# A nanobody against a Methylocystis DUF2019 protein

The surface covered by this nanobody was formed by helices and adjoining loops, with hydrophobic side chains lying among acidic and basic ones. It belonged to a DUF2019 domain-containing protein from Methylocystis, of which the sequence shown may be one domain.

Target: MPAKKRSPFAWIIIERFRQSAKVADFGYQQEDHAMQLAGLRAVDRAAKQLDLVCGPDGRLELVPLLDDPDLSVAVFAAGYLVKRMPERALAVLNDIEQRGHVEVRMTAGSILRRYKKGELDM

Starting nanobody: QVQLVESGGGLVQAGGSLRLSCAASRRTSSIYETAWFRQAPGKEREFVAKIYRKSGKATYGDSVKGRFTISRDNAEYLVYLQMDSLKPEDTAVYYCAAVDYNFNLDSPKGYEYWGQGTQVTVSS

Predicted starting complex, target first:
């Protein structure tokens, strides 16, 4: 399909999402509560900004990040997409749970369990 | 699936001590942090203490700092809450909670696994 004209703000917000996901995962790896929380809040804010400023399908701007080589980025992207496109996002989460470093595997597992329980707040 | 079982609750006089234990029914390396919460009648669950798996770093709620100590035994997958200088206002059901990834700092919402609770009653 031809690419839709992208909002000039989408790529900035997507980059903020990417960097914040890395911060959250590194904070988790280091058991650095403040860093992890700062990253989580920034990830959440970026996802919600896409919903607000990039039209009714704004969250879907995260779809390319499902293929990001940094699994800390892919796992959060999948988490924020799983309610909207469960088939593909669940496949990504299951794959990460099998092959990522310990921390990203735990993140994927927690997202999967919360999604299945109807308790995921993303 | 992880099941948590608390033990060590009971009746104690003010100024006394109790030690609570939390055991996992299944050994798991996935648990990232374990916490204690408590709930007094008519109140919301209150964060008491938590301990991280890798570092053993602990944090405490303001109402228990200096009186309670959370610790763990890595070899036994046990988490303890030592409660000293107990007060009647510490009377509550105490819950052990655990999670692989906490999206919600110190809130009960951040914890996936919960025990059934153990009653602690502090008489004056």
């Amino acid at each position: 399909m031809p690419a839709k004209k992208r909002s000039p703000f989408a790529w900035i917000i997507i980059e903020r999402f990417r960097q914040s996901a890395k911060v959250a995962d590194f904070g988790y790896q280091q058991e650095d509560h403040a860093m992890q929380l700062a990253g989580l809040r920034a990830v959440d804010r970026a996802a919600k900004q896409l919903d607000l400023v990039c039209g009714p399908d704004g969250r879907l701007e995260l779809v390319p990040l499902l293929d990001d080589p940094d699994l800390s980025v892919a796992v959060f992207a999948a988490g924020y997409l799983v309610k909207r496109m469960p088939e593909r996002a669940l496949a990504v989460l299951n794959d990460i749970e099998q092959r990522g470093h310990v921390e990203v595997r735990m993140t994927a597992g927690s997202i999967l369990r919360r999604y299945k329980k109807g308790e995921l707040d993303m | 699936q992880v099941q948590l079982v608390e033990s060590g609750g009971g009746l104690v006089q003010a100024g006394g001590s109790l030690r609570l234990s939390c055991a996992a029914s299944r050994r798991t390396s996935s648990i990232y942090e374990t916490a204690w919460f408590r709930q007094a009648p008519g109140k919301e669950r209150e964060f008491v203490a938590k301990i991280y798996r890798k570092s053993g770093k602990a944090t405490y709620g303001d109402s228990v700092k200096g009186r309670f100590t959370i610790s763990r035994d890595n070899a036994e997958y046990l988490v303890y809450l030592q409660m000293d200088s107990l007060k009647p206002e510490d009377t509550a059901v105490y819950y052990c909670a655990a999670v692989d990834y906490n999206f919600n700092l110190d809130s009960p919402k951040g914890y996936e696994y919960w025990g059934q609770g153990t009653q602690v009653t502090v008489s004056s």

All structures and effects on binding described here came from computation, not experiment. Residues are numbered sequentially along each chain, not by an antibody scheme. Every change was made in the nanobody, and each variant was built on and compared with the baseline, the best design up to that point.

## L105I

L105I was predicted to impair binding. The CDR3 leucine had rested against the target's H33 and L37, but with isoleucine no reliable complex emerged. The two are equally hydrophobic, so branching next to the backbone may have been the difficulty. Leucine stayed.

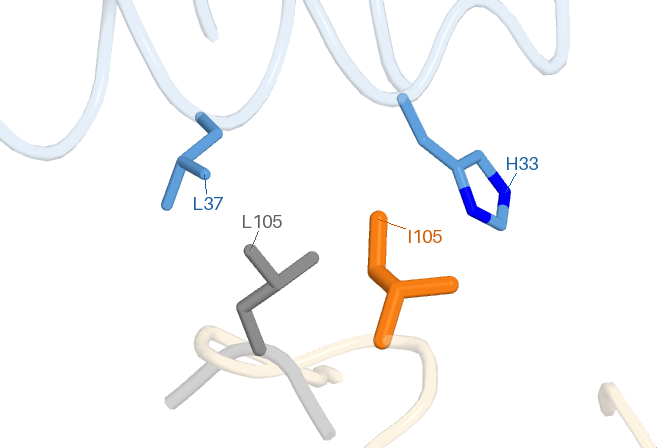
L105I beside target H33 and L37, with the old side chain gray, the new one orange and target residues blue. Only one of the repeated predictions is pictured each time, with dashes for its possible hydrogen bonds; only those that persist from model to model count as bonds in the text.

## Y101E

Y101E scored below the baseline and was dropped. This CDR3 tyrosine had lain against target Y28, L40 and T107, with a backbone hydrogen bond to R114. Glutamate left the binding mode uncertain, probably because it put a charge where a broad ring had covered a largely nonpolar patch.

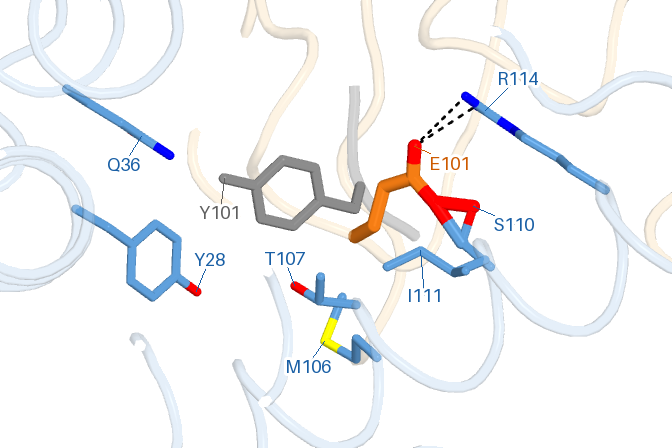
Y101E with target residues including Y28, T107 and R114.

## D100V

D100V was a better predicted binder and became the baseline. In CDR3, valine gave up aspartate's salt bridge to target R113 but made nonpolar contact with that residue, while keeping the contact with M106 and the backbone hydrogen bond to Y28. Elsewhere, nanobody R53 gained a salt bridge to target E103, and nanobody Y32 lost its hold on Y28. The short aspartate may have been poorly placed to profit from its charge, though the wider rearrangement could also have mattered.

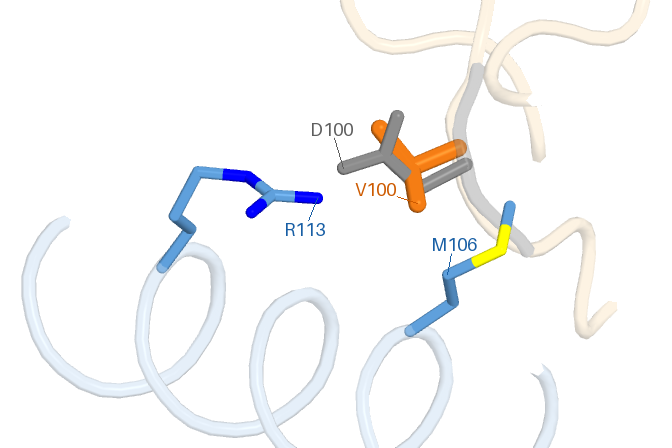
D100V beside target M106 and R113.

## K50V

With K50V, the modelled interaction got weaker. The CDR2 lysine had only grazed target H33, and valine made no lasting contact. However, nanobody E33 now sat close to the like-charged target E31, and several CDR3 contacts disappeared. The lysine, which was retained, may have served to offset those neighbouring acids.

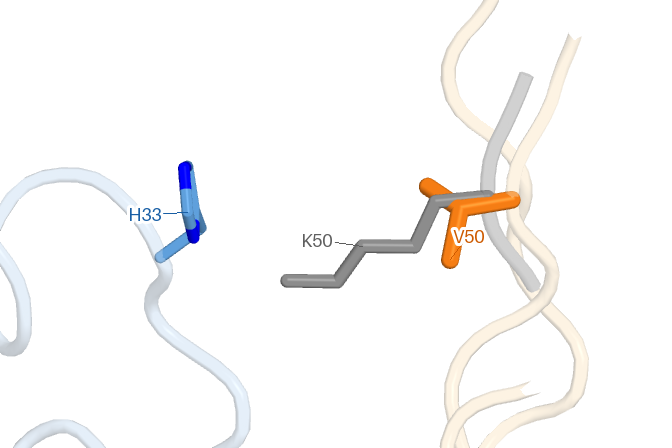
K50V near target H33.

## N104Y+L105M

N104Y+L105M was predicted to improve binding, and both CDR3 changes were carried forward. Asparagine had made no consistent contact, whereas tyrosine lay against target R114 and D121 and hydrogen-bonded to the D121 backbone. Methionine, flexible and unbranched, covered the same target residues as leucine: H33, Q36, L37 and L40. Nanobody Y32 also recovered its contacts with target Y28, while nanobody R53 lost its salt bridge. The tyrosine's new contacts offered a plausible explanation, but the pair's effect could not be divided between them.

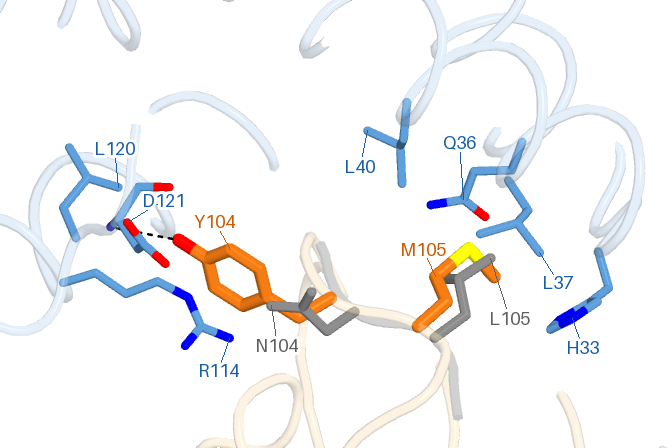
N104Y+L105M with target residues including H33, L37, R114 and D121.

## S30M

S30M was a poorer predicted binder. In CDR1, methionine settled against target M106, which serine had only brushed, and nanobody N102 gained a backbone hydrogen bond to target Q36. These added contacts did not explain the decline. Serine was kept.

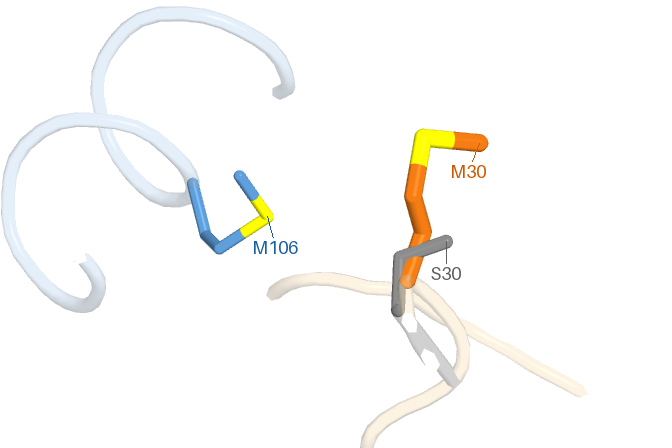
S30M beside target M106.

## Y52S+K109Y

Y52S+K109Y scored far below the baseline, and neither change was adopted. Y52 in CDR2 had contacted target E31 and H33, hydrogen-bonding to the latter. K109 in CDR3 had formed a salt bridge with target D121 and a backbone hydrogen bond to R114. The variant had no dependable binding mode, and losing either the ring or the charge could have been responsible.

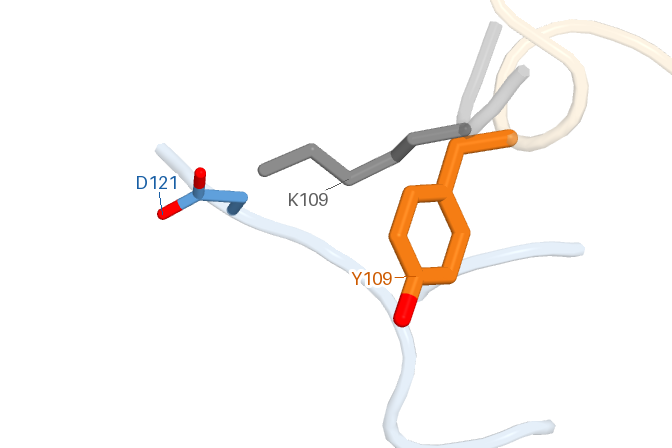
K109Y beside target D121.

## Y32V+D106A

Y32V+D106A was predicted to impair binding severely and was set aside. Y32 in CDR1 had leaned on target Y28 and E31 and hydrogen-bonded to the Y28 backbone, while D106 in CDR3 had paired with target R41. Two small nonpolar residues could supply neither polar link, and no trustworthy complex was obtained. Their separate costs remained unknown.

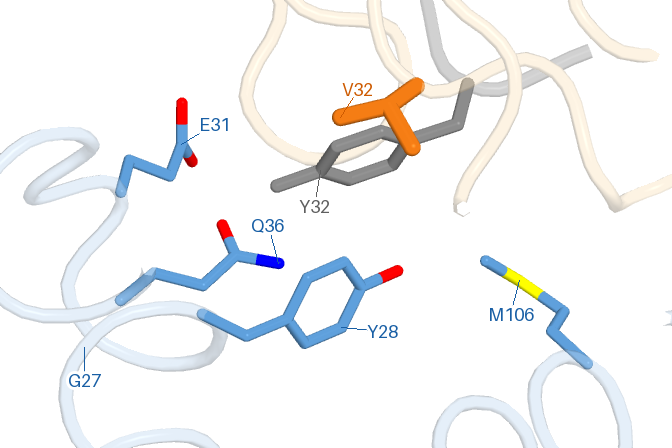
Y32V with target residues including Y28 and E31.

## V99K

V99K made the modelled interaction much weaker, so valine remained. This CDR3 residue had been in only marginal contact with target R114, yet with lysine the nanobody could not be placed with confidence. A long, positive side chain may have been repelled by the arginine or disturbed the base of the loop.

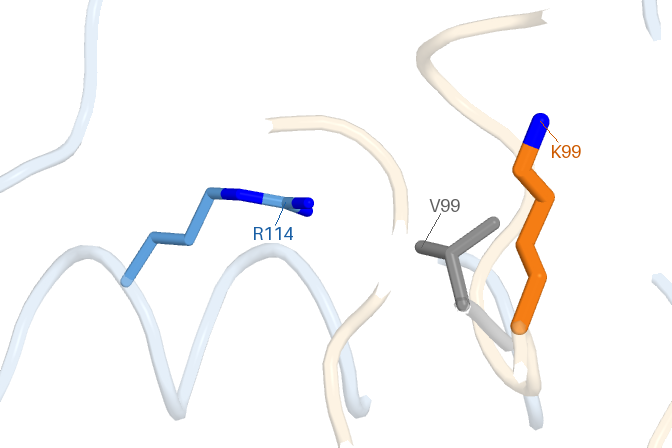
V99K near target R114.

## E112L

E112L was a much poorer predicted binder and went no further. The CDR3 glutamate had formed a salt bridge with target R113, and leucine produced no well-defined complex. This basic stretch of helix apparently needed an acidic partner here.

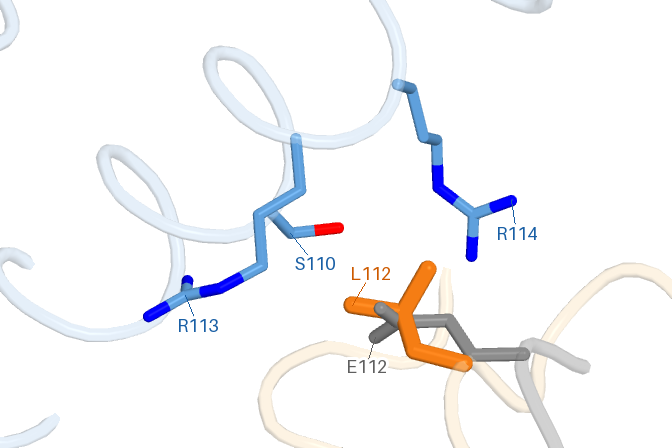
E112L beside target S110, R113 and R114.

## D106H

D106H scored below the baseline. Histidine lost the CDR3 aspartate's salt bridge to target R41 and found no stable replacement, while neighbouring nanobody M105 lost contact with target Q36 and L40. Aspartate, which was kept, may have helped hold this part of the loop against the helix.

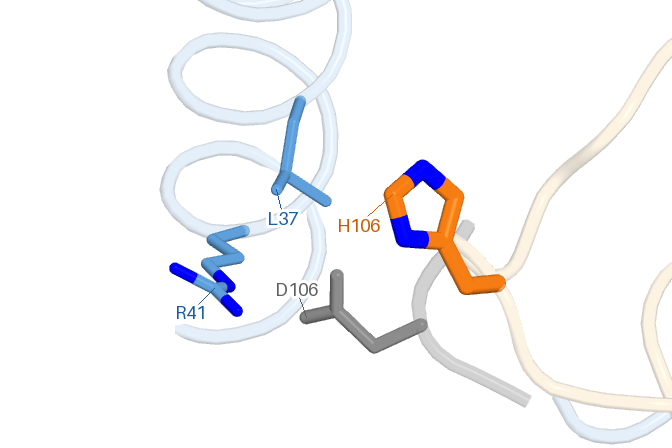
D106H near target L37 and R41.

## V100E

With V100E, the modelled interaction got stronger, and the variant became the baseline. Glutamate gave up valine's contact with target M106, kept the backbone hydrogen bond to Y28 and restored a salt bridge to R113. Nanobody Y113 also gained a hydrogen bond to that arginine, although two CDR2 links to the target were lost.

Charge alone could not explain this CDR3 position, since valine had outscored aspartate. Glutamate's extra methylene may have allowed a better approach to R113, though the two acids were tested in different backgrounds.

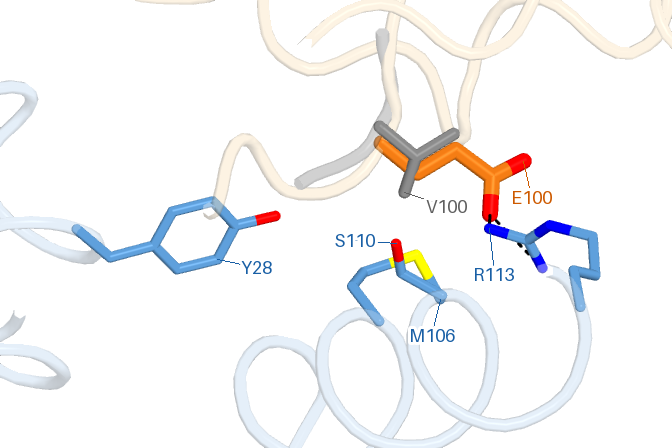
V100E with target Y28, M106, S110 and R113.

## Y111S

Y111S was predicted to impair binding sharply, and tyrosine was retained. The CDR3 ring had made only slight contact with target R114, yet serine left the complex unresolved. So little contact could hardly account for the result, and the ring may instead have supported the loop's shape.

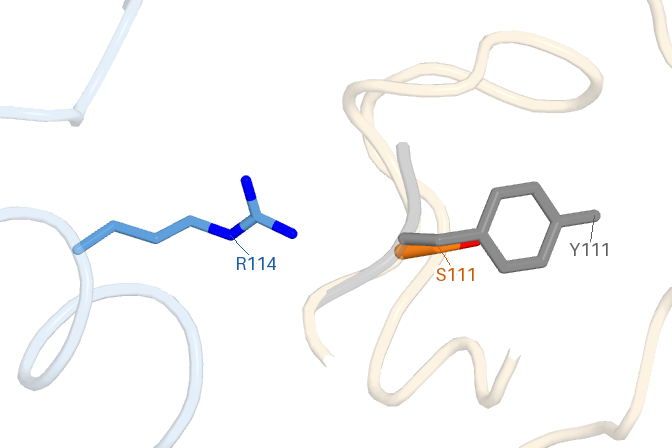
Y111S near target R114.

## Y104F

Y104F scored far below the baseline and was discarded. Without the hydroxyl, the hydrogen bond to the target's D121 backbone vanished and the ring only skimmed R114. Nearby in CDR3, F103 lost contact with target F76 and T107, and Y101 lost its backbone hydrogen bond to S110. The hydroxyl therefore seemed to anchor the ring and help seat its neighbours.

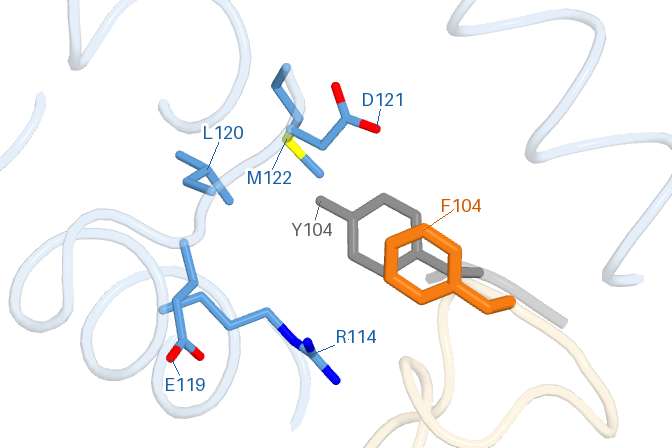
Y104F with target residues including R114 and D121.

## K54N

K54N left predicted binding about the same. In CDR2, asparagine kept lysine's contact and backbone hydrogen bond with target E31 and added a side-chain hydrogen bond. Two CDR3 contacts with target R113 and R114 were lost, perhaps cancelling any gain. The baseline kept its lysine.

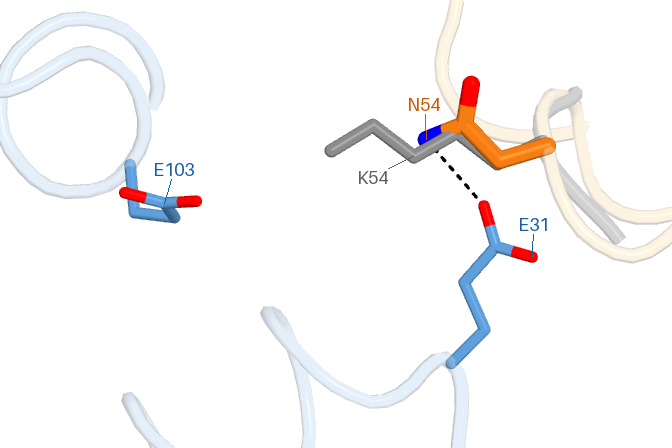
K54N near target E31 and E103.

## The resulting design

The best design overall was the V100E variant, which differed from the start by D100E+N104Y+L105M. It was a far better predicted binder than the starting nanobody, and its interface was modelled with confidence.

Final nanobody: QVQLVESGGGLVQAGGSLRLSCAASRRTSSIYETAWFRQAPGKEREFVAKIYRKSGKATYGDSVKGRFTISRDNAEYLVYLQMDSLKPEDTAVYYCAAVEYNFYMDSPKGYEYWGQGTQVTVSS

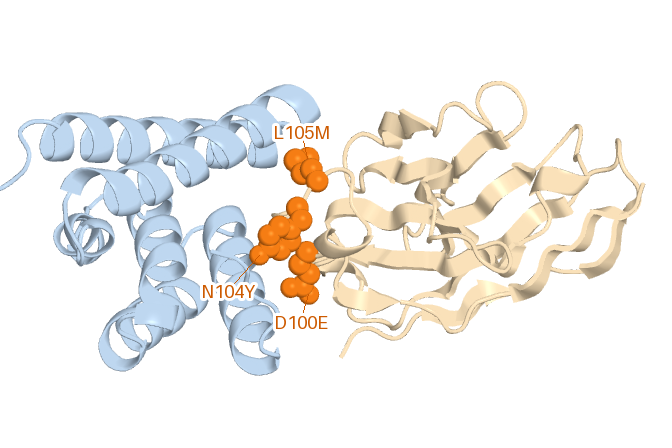
The final complex, with the target pale blue, the nanobody pale orange and side chains that differ from the start as orange spheres.

## What the target asked of a binder

The predictions favored an interface carried mainly by CDR3, with a hydrophobic centre. Nanobody Y101 and F103 covered the target patch around F76 and T107, and M105 lay along H33, Q36, L37 and L40. Position 104 called for tyrosine, whose hydroxyl reached the target's D121 backbone.

Around that centre, the models favored glutamates at 100 and 112 facing target R113, and aspartate at 106, which in the final complex hydrogen-bonded to target H33. Nanobody K109 paired with target D121, while Y32 and Y52 flanked target E31, although these three were changed only in pairs. Lysine at 50, valine at 99 and tyrosine at 111 were preferred despite little direct contact, and position 54 accepted lysine or asparagine.

The predictions argued against an acid at 101, lysine at 99, isoleucine at 105 and methionine at 30, and against removing the hydroxyl at 104, the ring at 111 or the charges at 50, 106 and 112.